# Editing an antibody against an S24 family peptidase

The most distinctive residue in this site was a modest alanine, sitting in a strand with its backbone open to hydrogen bonds from an antibody loop. It belonged to an S24 family peptidase from a Gammaproteobacteria bacterium, and the binder was an antibody Fv. All structures and outcomes here were predicted by computer, and none was tested experimentally.

The target, possibly one domain of the protein: MDGCANNEPYALQVTDSSMEPEFPKGCVIISEPNGVLENGCYVIGSDGGELVFRQLLIDDRGWRLHALQGDHADIPIDGPEAIRGRVVQRAGKSRKDRKAYL

The starting design: VH: EVQLVQSGAEVKKPGASVKVSCKASGYTFTDYAISWVRQAPGQRLEWMGYIDAKSGETKYNEKFTGRVTITRDTSASTAYMELSSLRSEDTAVYYCARDGRGGLDILAHYFAYWGQGTLVTVSS VL: DIQMTQSPSSLSASVGDRVTITCRASQDIFDLLNWYQQKPGKAPKLLLYYASYLRSGVPSRFSGSGSGTDYTLTISSLQPEDFATYFCQQAFEFPLTFGGGTKVEIK

A model of the two together, with the target as the first chain:
């Protein structure tokens, strides 16, 4: 999507349980479109034109989008072109729920 | 440089309509939504609604439902806000502002760039 | 609609003072709170977004904090150019809503 090409951070609300327990359903995440991508970081990716929130895994098997809940199959991707941003913050109802992801 | 340039001040009578334009430059127009925000004298800012510049999808503050129409022309990189059935309490400065990037489920509603404002005076 | 309550409505302070402005939302807004500065006759200027992110080009004396329903804008050392009205704005749900503003006057 053309909107994913800009540099401004953007917030999303997590709408399902696929990234629990680290990202509870209903929490808010902040994504940086040009964040540095590395194995194990959390990302907004594209799967068939739809945005998905996953953990990025990069190793000798390639790049893939991994849900923290084990009932979701990994989504293989060709590389960074499928990534719309790196998640750098989680926010919830209180300060205790805030967490930075470096 | 991102710029939003609005049409000039207007004086209207009660019952009339006004259409304010907002021409964007310095960025890809279809990458962002445009919001409209007004400020009556001495009052807080009021969000009126937005338009996703790519899709044309709109959201409106229910306070203005039935009277406000927000449109855009992608070939001219211009958004428009039309307010109908004007009343004296609609006297305000009307701003356009670049909203967050377009796309579903994005909570990116901060206004980094604003138009200069358009004073609309409704005389009674 | 989410109601945004700012306090104080106005204050007077001297150059160099620490100034604190608070904003309370009627429900949790998950750090989706923005701060604006507005000078007479001018459009608002974004200072901070998502509670604590400082916009590029805004002086570091401006900072934001808070969570849940309670948020704070701090000016660590007030400067003459900081005479203005400050507004908060929630971005969690439609309609987007603004606080009533805090007018900061330099003694």
């Amino acid at each position: 999507m053309d909107g994913c090409a800009n540099n401004e951070p953007y917030a999303l609300q997590v709408t399902d349980s696929s990234m629990e327990p680290e990202f509870p359903k209903g929490c808010v995440i902040i994504s940086e479109p040009n964040g540095v991508l590395e194995n194990g970081c959390y990302v907004i990716g594209s799967d068939g034109g739809e945005l998905v929130f996953r953990q990025l895994l990069i190793d000798d098997r390639g790049w893939r989008l991994h849900a923290l809940q084990g009932d979701h199959a990994d989504i293989p991707i060709d590389g960074p072109e499928a990534i719309r941003g790196r998640v750098v913050q989680r926010a919830g109802k209180s300060r205790k729920d805030r967490k930075a992801y470096l | 440089e991102v710029q939003l340039v609005q049409s000039g001040a207007e004086v209207k009578k009660p019952g009339a309509s006004v259409k304010v334009s907002c021409k964007a430059s310095g960025y890809t127009f279809t990458d962002y939504a445009i919001s409209w925000v007004r400020q009556a004298p001495g009052q807080r800012l009021e969000w009126m609604g937005y338009i996703d510049a790519k899709s044309g999808e709109t959201k409106y503050n229910e306070k203005f439902t039935g009277r406000v129409t927000i449109t855009r022309d992608t070939s001219a990189s211009t958004a428009y806000m039309e307010l109908s059935s004007l009343r004296s309490e609609d006297t305000a400065v009307y701003y356009c502002a670049r909203d967050g990037r377009g796309g579903l489920d994005i909570l990116a509603h901060y206004f980094a760039y604003w138009g200069q404002g358009t004073l609309v005076t409704v005389s009674s | 609609d989410i109601q945004m309550t700012q306090s104080p409505s106005s204050l007077s302070a001297s150059v160099g003072d620490r100034v604190t402005i608070t904003c309370r939302a009627s429900q949790d807004i998950f750090d989706l709170l923005n701060w604006y500065q507005q000078k007479p006759g001018k459009a608002p200027k974004l200072l901070l977004y998502y509670a604590s992110y400082l916009r590029s080009g805004v002086p570091s004396r401006f900072s934001g904090s808070g969570s849940g329903t309670d948020y704070t804008l701090t000016i660590s050392s007030l400067q003459p150019e900081d005479f203005a009205t400050y507004f908060c704005q929630q971005a969690f749900e439609f309609p987007l809503t603004f606080g009533g503003g805090t007018k900061v006057e330099i003694k």

Antibody residues carry H: or L: for the heavy or light chain, and target residues have no prefix. Numbering is sequential along each chain rather than following an antibody scheme.

That alanine was A11. In the starting model, CDR-H3 lay along Y10 to Q13, while the light chain covered V28, I30 and the stretch from A91 to K93. Salt bridges joined H:R98 to E8 and L:D31 to the target's R98.

## H:G100M and L:D28T

H:G100, in CDR-H3, had no steady target contact, while L:D28, in CDR-L1, rested against K93. Bearing both edits, the antibody was predicted to bind more strongly, and it became the best design so far.

H:M100 grazed Y10, which H:I106 stopped touching, and L:T28 stayed against K93. Methionine may have added a little nonpolar surface, but neither edit was tested alone.

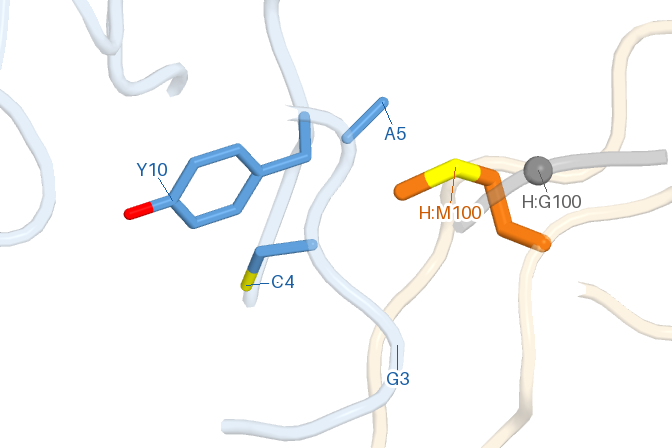
H:G100M near the target's G3, C4, A5 and Y10, with the old side chain in gray, the new one in orange and target residues in blue. Dashes in these pictures mark polar contacts in a single prediction; the discussion ignores those that don't recur across predictions.

## H:I106Q, H:A108S and L:F30Y

In CDR-H3, H:I106 leaned on L12 and H:A108 on Y10. In CDR-L1, L:F30 lay across V28, G92 and K93. On this prediction, the three edits would make binding stronger, and all were carried forward.

H:Q106 and L:Y30 kept their predecessors' contacts, while H:S108 gained a hydrogen bond to the A11 backbone. A small hydroxyl suits an exposed strand edge, so that bond was a plausible contributor, though the credit could not be divided.

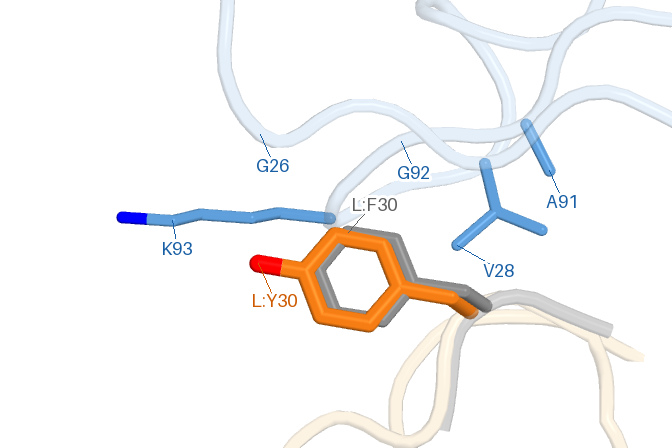
L:F30Y beside the target's V28, G92 and K93.

## H:E57T, H:L107P and L:L32F

H:E57, in CDR-H2, had no lasting contact. H:L107 made a backbone-to-backbone hydrogen bond with A11 and packed against A11, Q13 and V28, while L:L32 also touched V28. The predicted verdict was sharply reduced binding, and the edits were dropped.

The model could not place the antibody reliably. Proline lacks a backbone NH and may have disrupted the pairing with A11, although the bulkier phenylalanine could also have crowded V28.

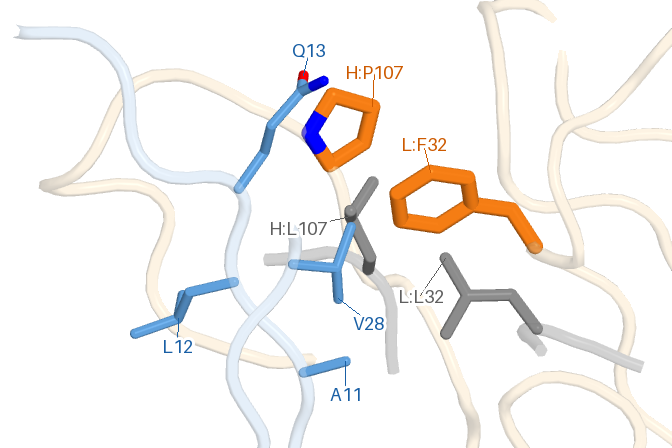
H:L107P and L:L32F with the target's A11, L12, Q13 and V28.

## L:A91G

L:A91, in CDR-L3, did not consistently reach the target. The L:A91G form was predicted to perform about on a par with the best design so far, which stayed in place.

Glycine made no contact either, so the missing methyl group apparently mattered little here.

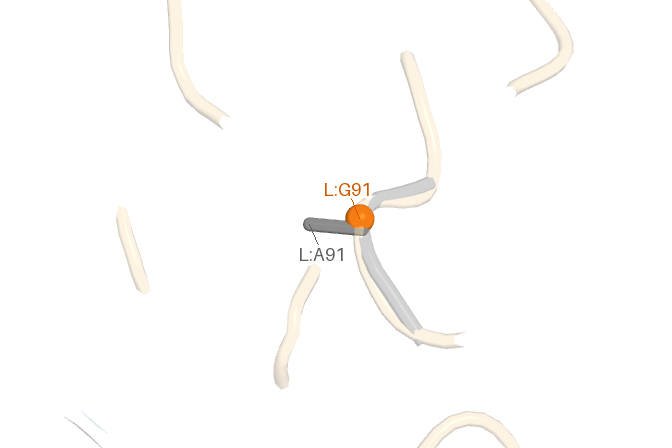
L:A91G, with no target residue close enough to draw.

## L:Y30L and L:Y49I

L:Y30 covered V28, G92 and K93, and the framework residue L:Y49 sat against P9. Predicted affinity fell far below that of the best design so far, and neither edit was kept.

Both replacements retained those partners, and L:Y53 gained a hydrogen bond to E32. However, H:L107 and L:L32 lost V28, and L:Y50 lost its hydrogen bond to the P9 backbone. The smaller side chains may have supported the surrounding interface less well than flat rings.

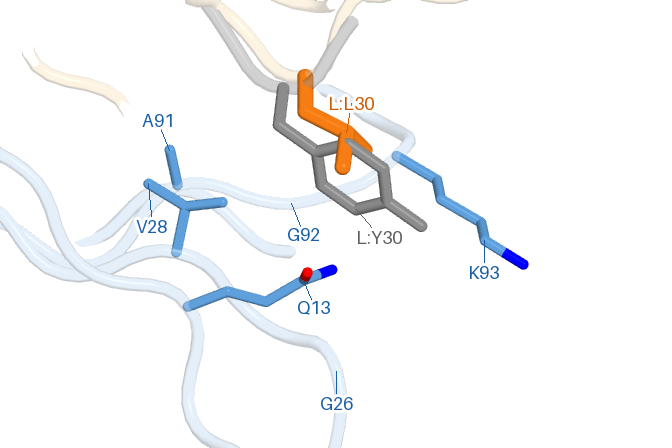
L:Y30L near the target's V28, G92 and K93.

## L:T28D and L:Y30S

L:T28 touched K93, next to the patch covered by L:Y30. Binding-wise, this variant was predicted to be severely impaired, and it was set aside.

The restored aspartate still met K93, but serine only skimmed V28 and A91 to K93. The H:R98 salt bridge to E8 disappeared, as did the packing of L:S67 on R95. Serine was probably too small to replace the ring, though it was not tested separately.

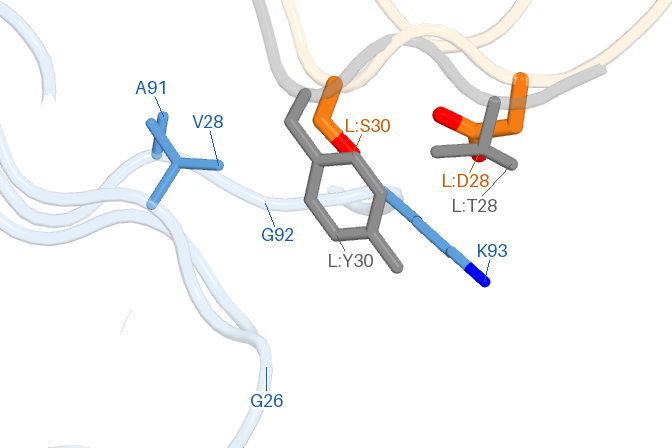
L:Y30S and L:T28D with the target's V28, A91, G92 and K93.

## L:Y30I and L:Y53G

This design changed L:Y30, over V28, G92 and K93, and L:Y53, a CDR-L2 residue resting on P9 and I30. With these edits, the antibody was expected to bind far less strongly, so both tyrosines stayed.

No trustworthy binding arrangement emerged. Removing two aromatic rings likely cost too much packing surface.

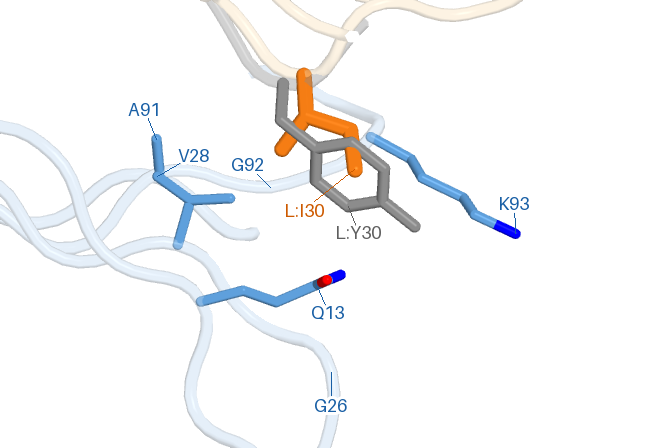
L:Y30I near the target's V28, G92 and K93.

## L:Y30Q

Here L:Y30, with its contacts to V28, G92 and K93, was edited alone. On this prediction, glutamine would make binding much weaker, and it was discarded.

L:Q30 hydrogen-bonded to the V28 backbone and touched V28 and G92, but let go of K93. H:L107 also lost V28, and the salt bridge to E8 broke. Together with the leucine, serine and isoleucine designs, this suggested that the patch needed a broad aromatic face, for which a new hydrogen bond was no substitute.

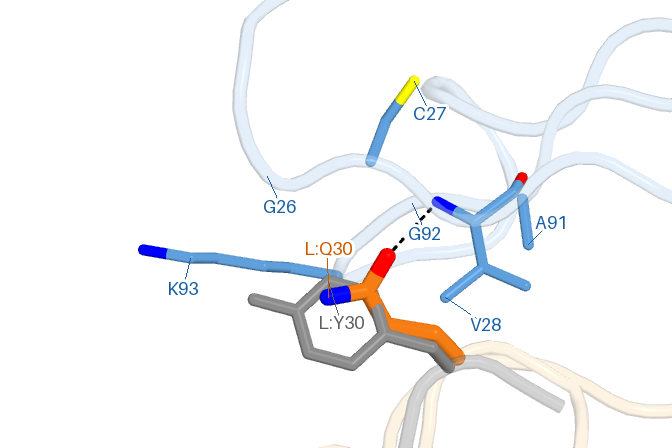
L:Y30Q beside the target's C27, V28, G92 and K93.

## H:S108Y, L:Y49F and L:Y53R

H:S108 hydrogen-bonded to the A11 backbone, L:Y49 touched P9, and L:Y53 touched P9 and I30. The computed verdict was greatly reduced binding, and none of the edits survived.

The model found no convincing placement. Tyrosine may have been too large for the serine's spot, or arginine a poor match for the nonpolar P9 and I30.

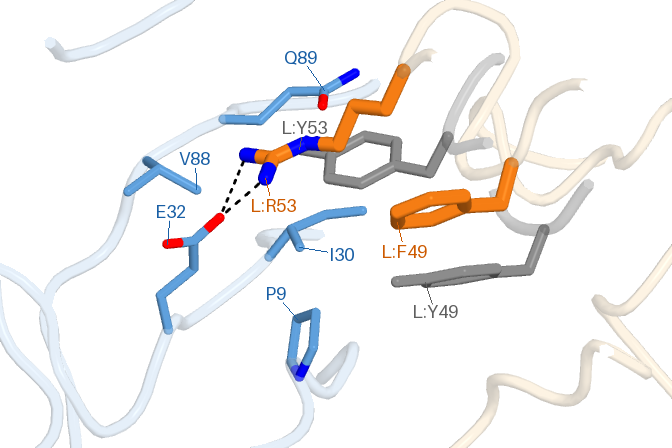
L:Y53R and L:Y49F near the target's P9, I30 and E32.

## H:A33Y and H:D52N

Neither H:A33 in CDR-H1 nor H:D52 in CDR-H2 held a steady target contact. The edited form was predicted to perform better than the best design so far, and took its place.

The new residues stayed off the target too. Elsewhere, L:Y30 gained C27, H:L107 lost V28 and L:Y49 lost P9. These shifts did not explain the gain.

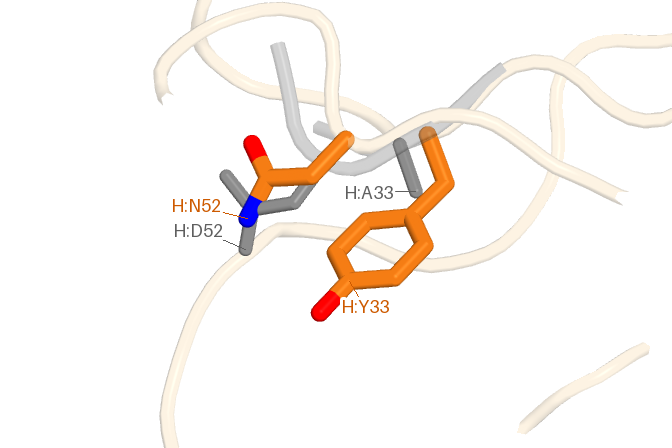
H:A33Y and H:D52N, with no target residue near enough to show.

## H:Q106E

At this stage, H:Q106 only brushed Y10, A11 and L12. Predicted affinity declined with glutamate, so glutamine was retained.

H:E106 packed against L12. The two side chains are similar in shape, so the likely cost was a negative charge beside a nonpolar surface.

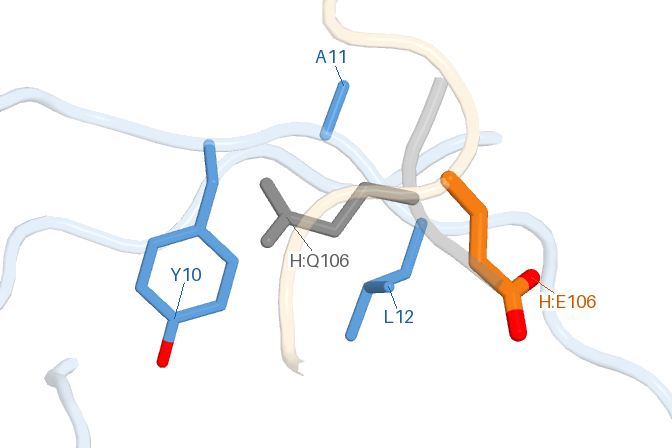
H:Q106E beside the target's Y10, A11 and L12.

## H:L104G

H:L104, in CDR-H3, lay against the target's L51. Binding-wise, the H:L104G variant was predicted to be improved, and it became the best design so far.

Glycine gave up that contact, but H:Y32 gained a hydrogen bond to N6 and L:Y49 returned to P9. A less bulky, more flexible loop may have let the rest of the antibody settle better.

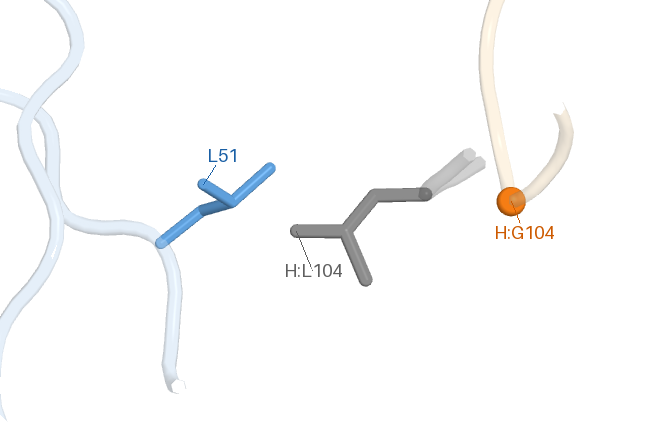
H:L104G near the target's L51.

## H:D99P

H:D99 sat beside H:R98 in CDR-H3, without a steady contact of its own. Bearing proline there, the antibody was modelled as binding less strongly, and the edit was dropped.

Proline did not touch the target either, but E8 changed partners. It lost H:Y32 and the H:R98 salt bridge, and met H:M100 and H:R101 instead. Proline probably reshaped the loop, trading a charge pair for less useful contacts.

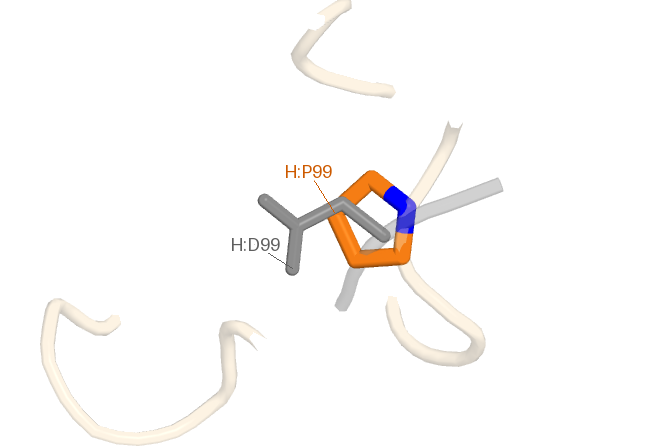
H:D99P, with no target residue within drawing range.

## H:D99P and H:Q106E

H:D99 was clear of the target, while H:Q106 now rested on L12. On this prediction, the pair would make binding weaker, and it was not adopted.

Neither new residue held a contact, and E8 changed partners just as it had with proline alone. Each edit had been unfavorable separately, and combining them brought no rescue.

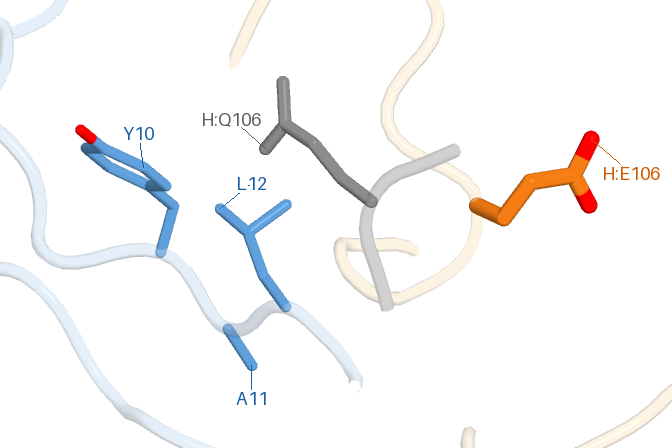
H:Q106E with the target's Y10, A11 and L12.

## H:Q106E, L:I29V and L:A91G

H:Q106 touched L12, whereas L:I29 in CDR-L1 and L:A91 had no regular target partners. The predicted verdict was much reduced binding, leaving the best design so far unchanged.

H:E106 packed on Y10 and L12, and both new light-chain residues remained out of contact. Hydrogen bonds formed from L:T28 to G92, L:D31 to Q89 and L:Y53 to E32, but H:Y32 lost N6 and E8. Trimming two inward-facing supports may have shifted the loops, on top of the glutamate's cost.

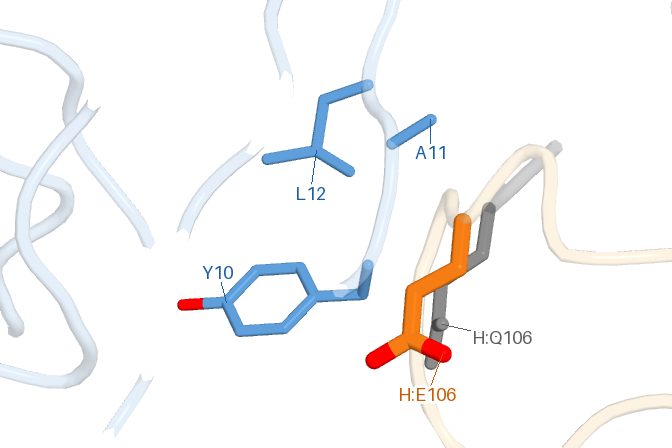
H:Q106E near the target's Y10, A11 and L12.

## H:Q106E and L:I29V

This design edited H:Q106, against L12, and the non-contacting L:I29, while leaving L:A91 intact. It was predicted to perform worse than the best design so far, and was not kept.

Glutamate again met Y10 and L12, and valine made no contact. L:D31 bonded to Q89, but H:Y32 lost E8 and L:Y30 lost C27. The decline was milder than with L:A91G included, suggesting that this once neutral edit was costly in combination.

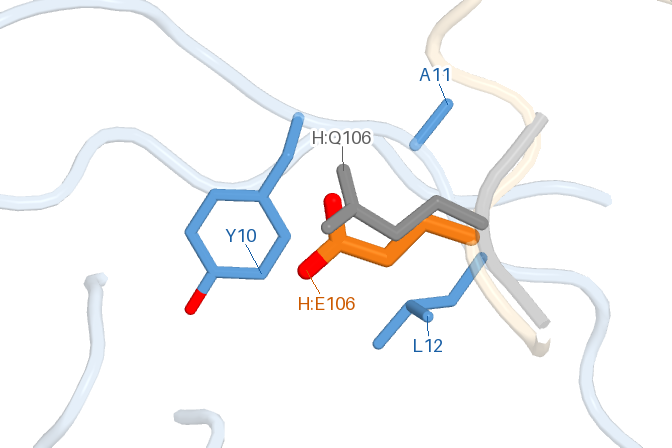
H:Q106E alongside the target's Y10, A11 and L12.

## The final design

The overall best was the design that introduced H:L104G. It also carried H:A33Y, H:D52N, H:G100M, H:I106Q, H:A108S, L:D28T and L:F30Y. Its interface was modelled with confidence, and its predicted binding was far better than that of the starting design.

Its sequence: VH: EVQLVQSGAEVKKPGASVKVSCKASGYTFTDYYISWVRQAPGQRLEWMGYINAKSGETKYNEKFTGRVTITRDTSASTAYMELSSLRSEDTAVYYCARDMRGGGDQLSHYFAYWGQGTLVTVSS VL: DIQMTQSPSSLSASVGDRVTITCRASQTIYDLLNWYQQKPGKAPKLLLYYASYLRSGVPSRFSGSGSGTDYTLTISSLQPEDFATYFCQQAFEFPLTFGGGTKVEIK

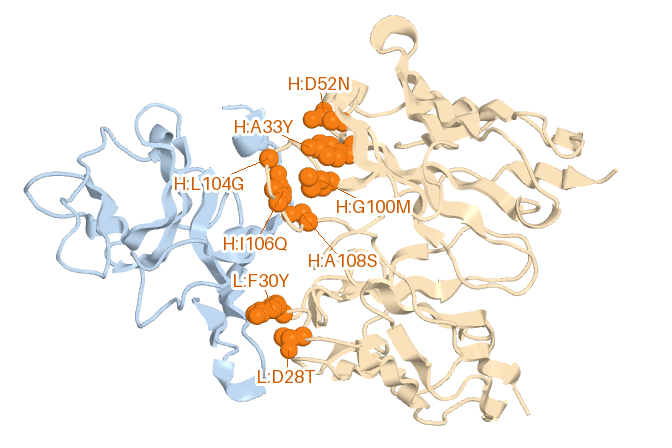
The whole final complex, with the target in pale blue, the antibody in pale orange and side chains that differ from the start as orange spheres.

## What this target wants

The predictions favored hydrogen bonds to the A11 backbone, supplied by the main chain of H:L107 and a small serine at H:108, with an uncharged residue at H:106 beside L12. They most clearly favored an aromatic ring at L:30, spanning V28, G92 and K93. Tyrosines at L:49, L:50 and L:53 covered P9 and I30, though their individual value was not isolated.

Around that core, the preferred design held E8 with H:R98 and H:Y32, and paired L:D31 with the target's R98. Glycine at H:104 did better than leucine, despite touching less of the target.

The predictions argued against non-aromatic residues at L:30, glutamate at H:106 and proline at H:99. On the weaker evidence of combined edits, they also discouraged proline at H:107, bulk at H:108 and giving up the ring at L:53.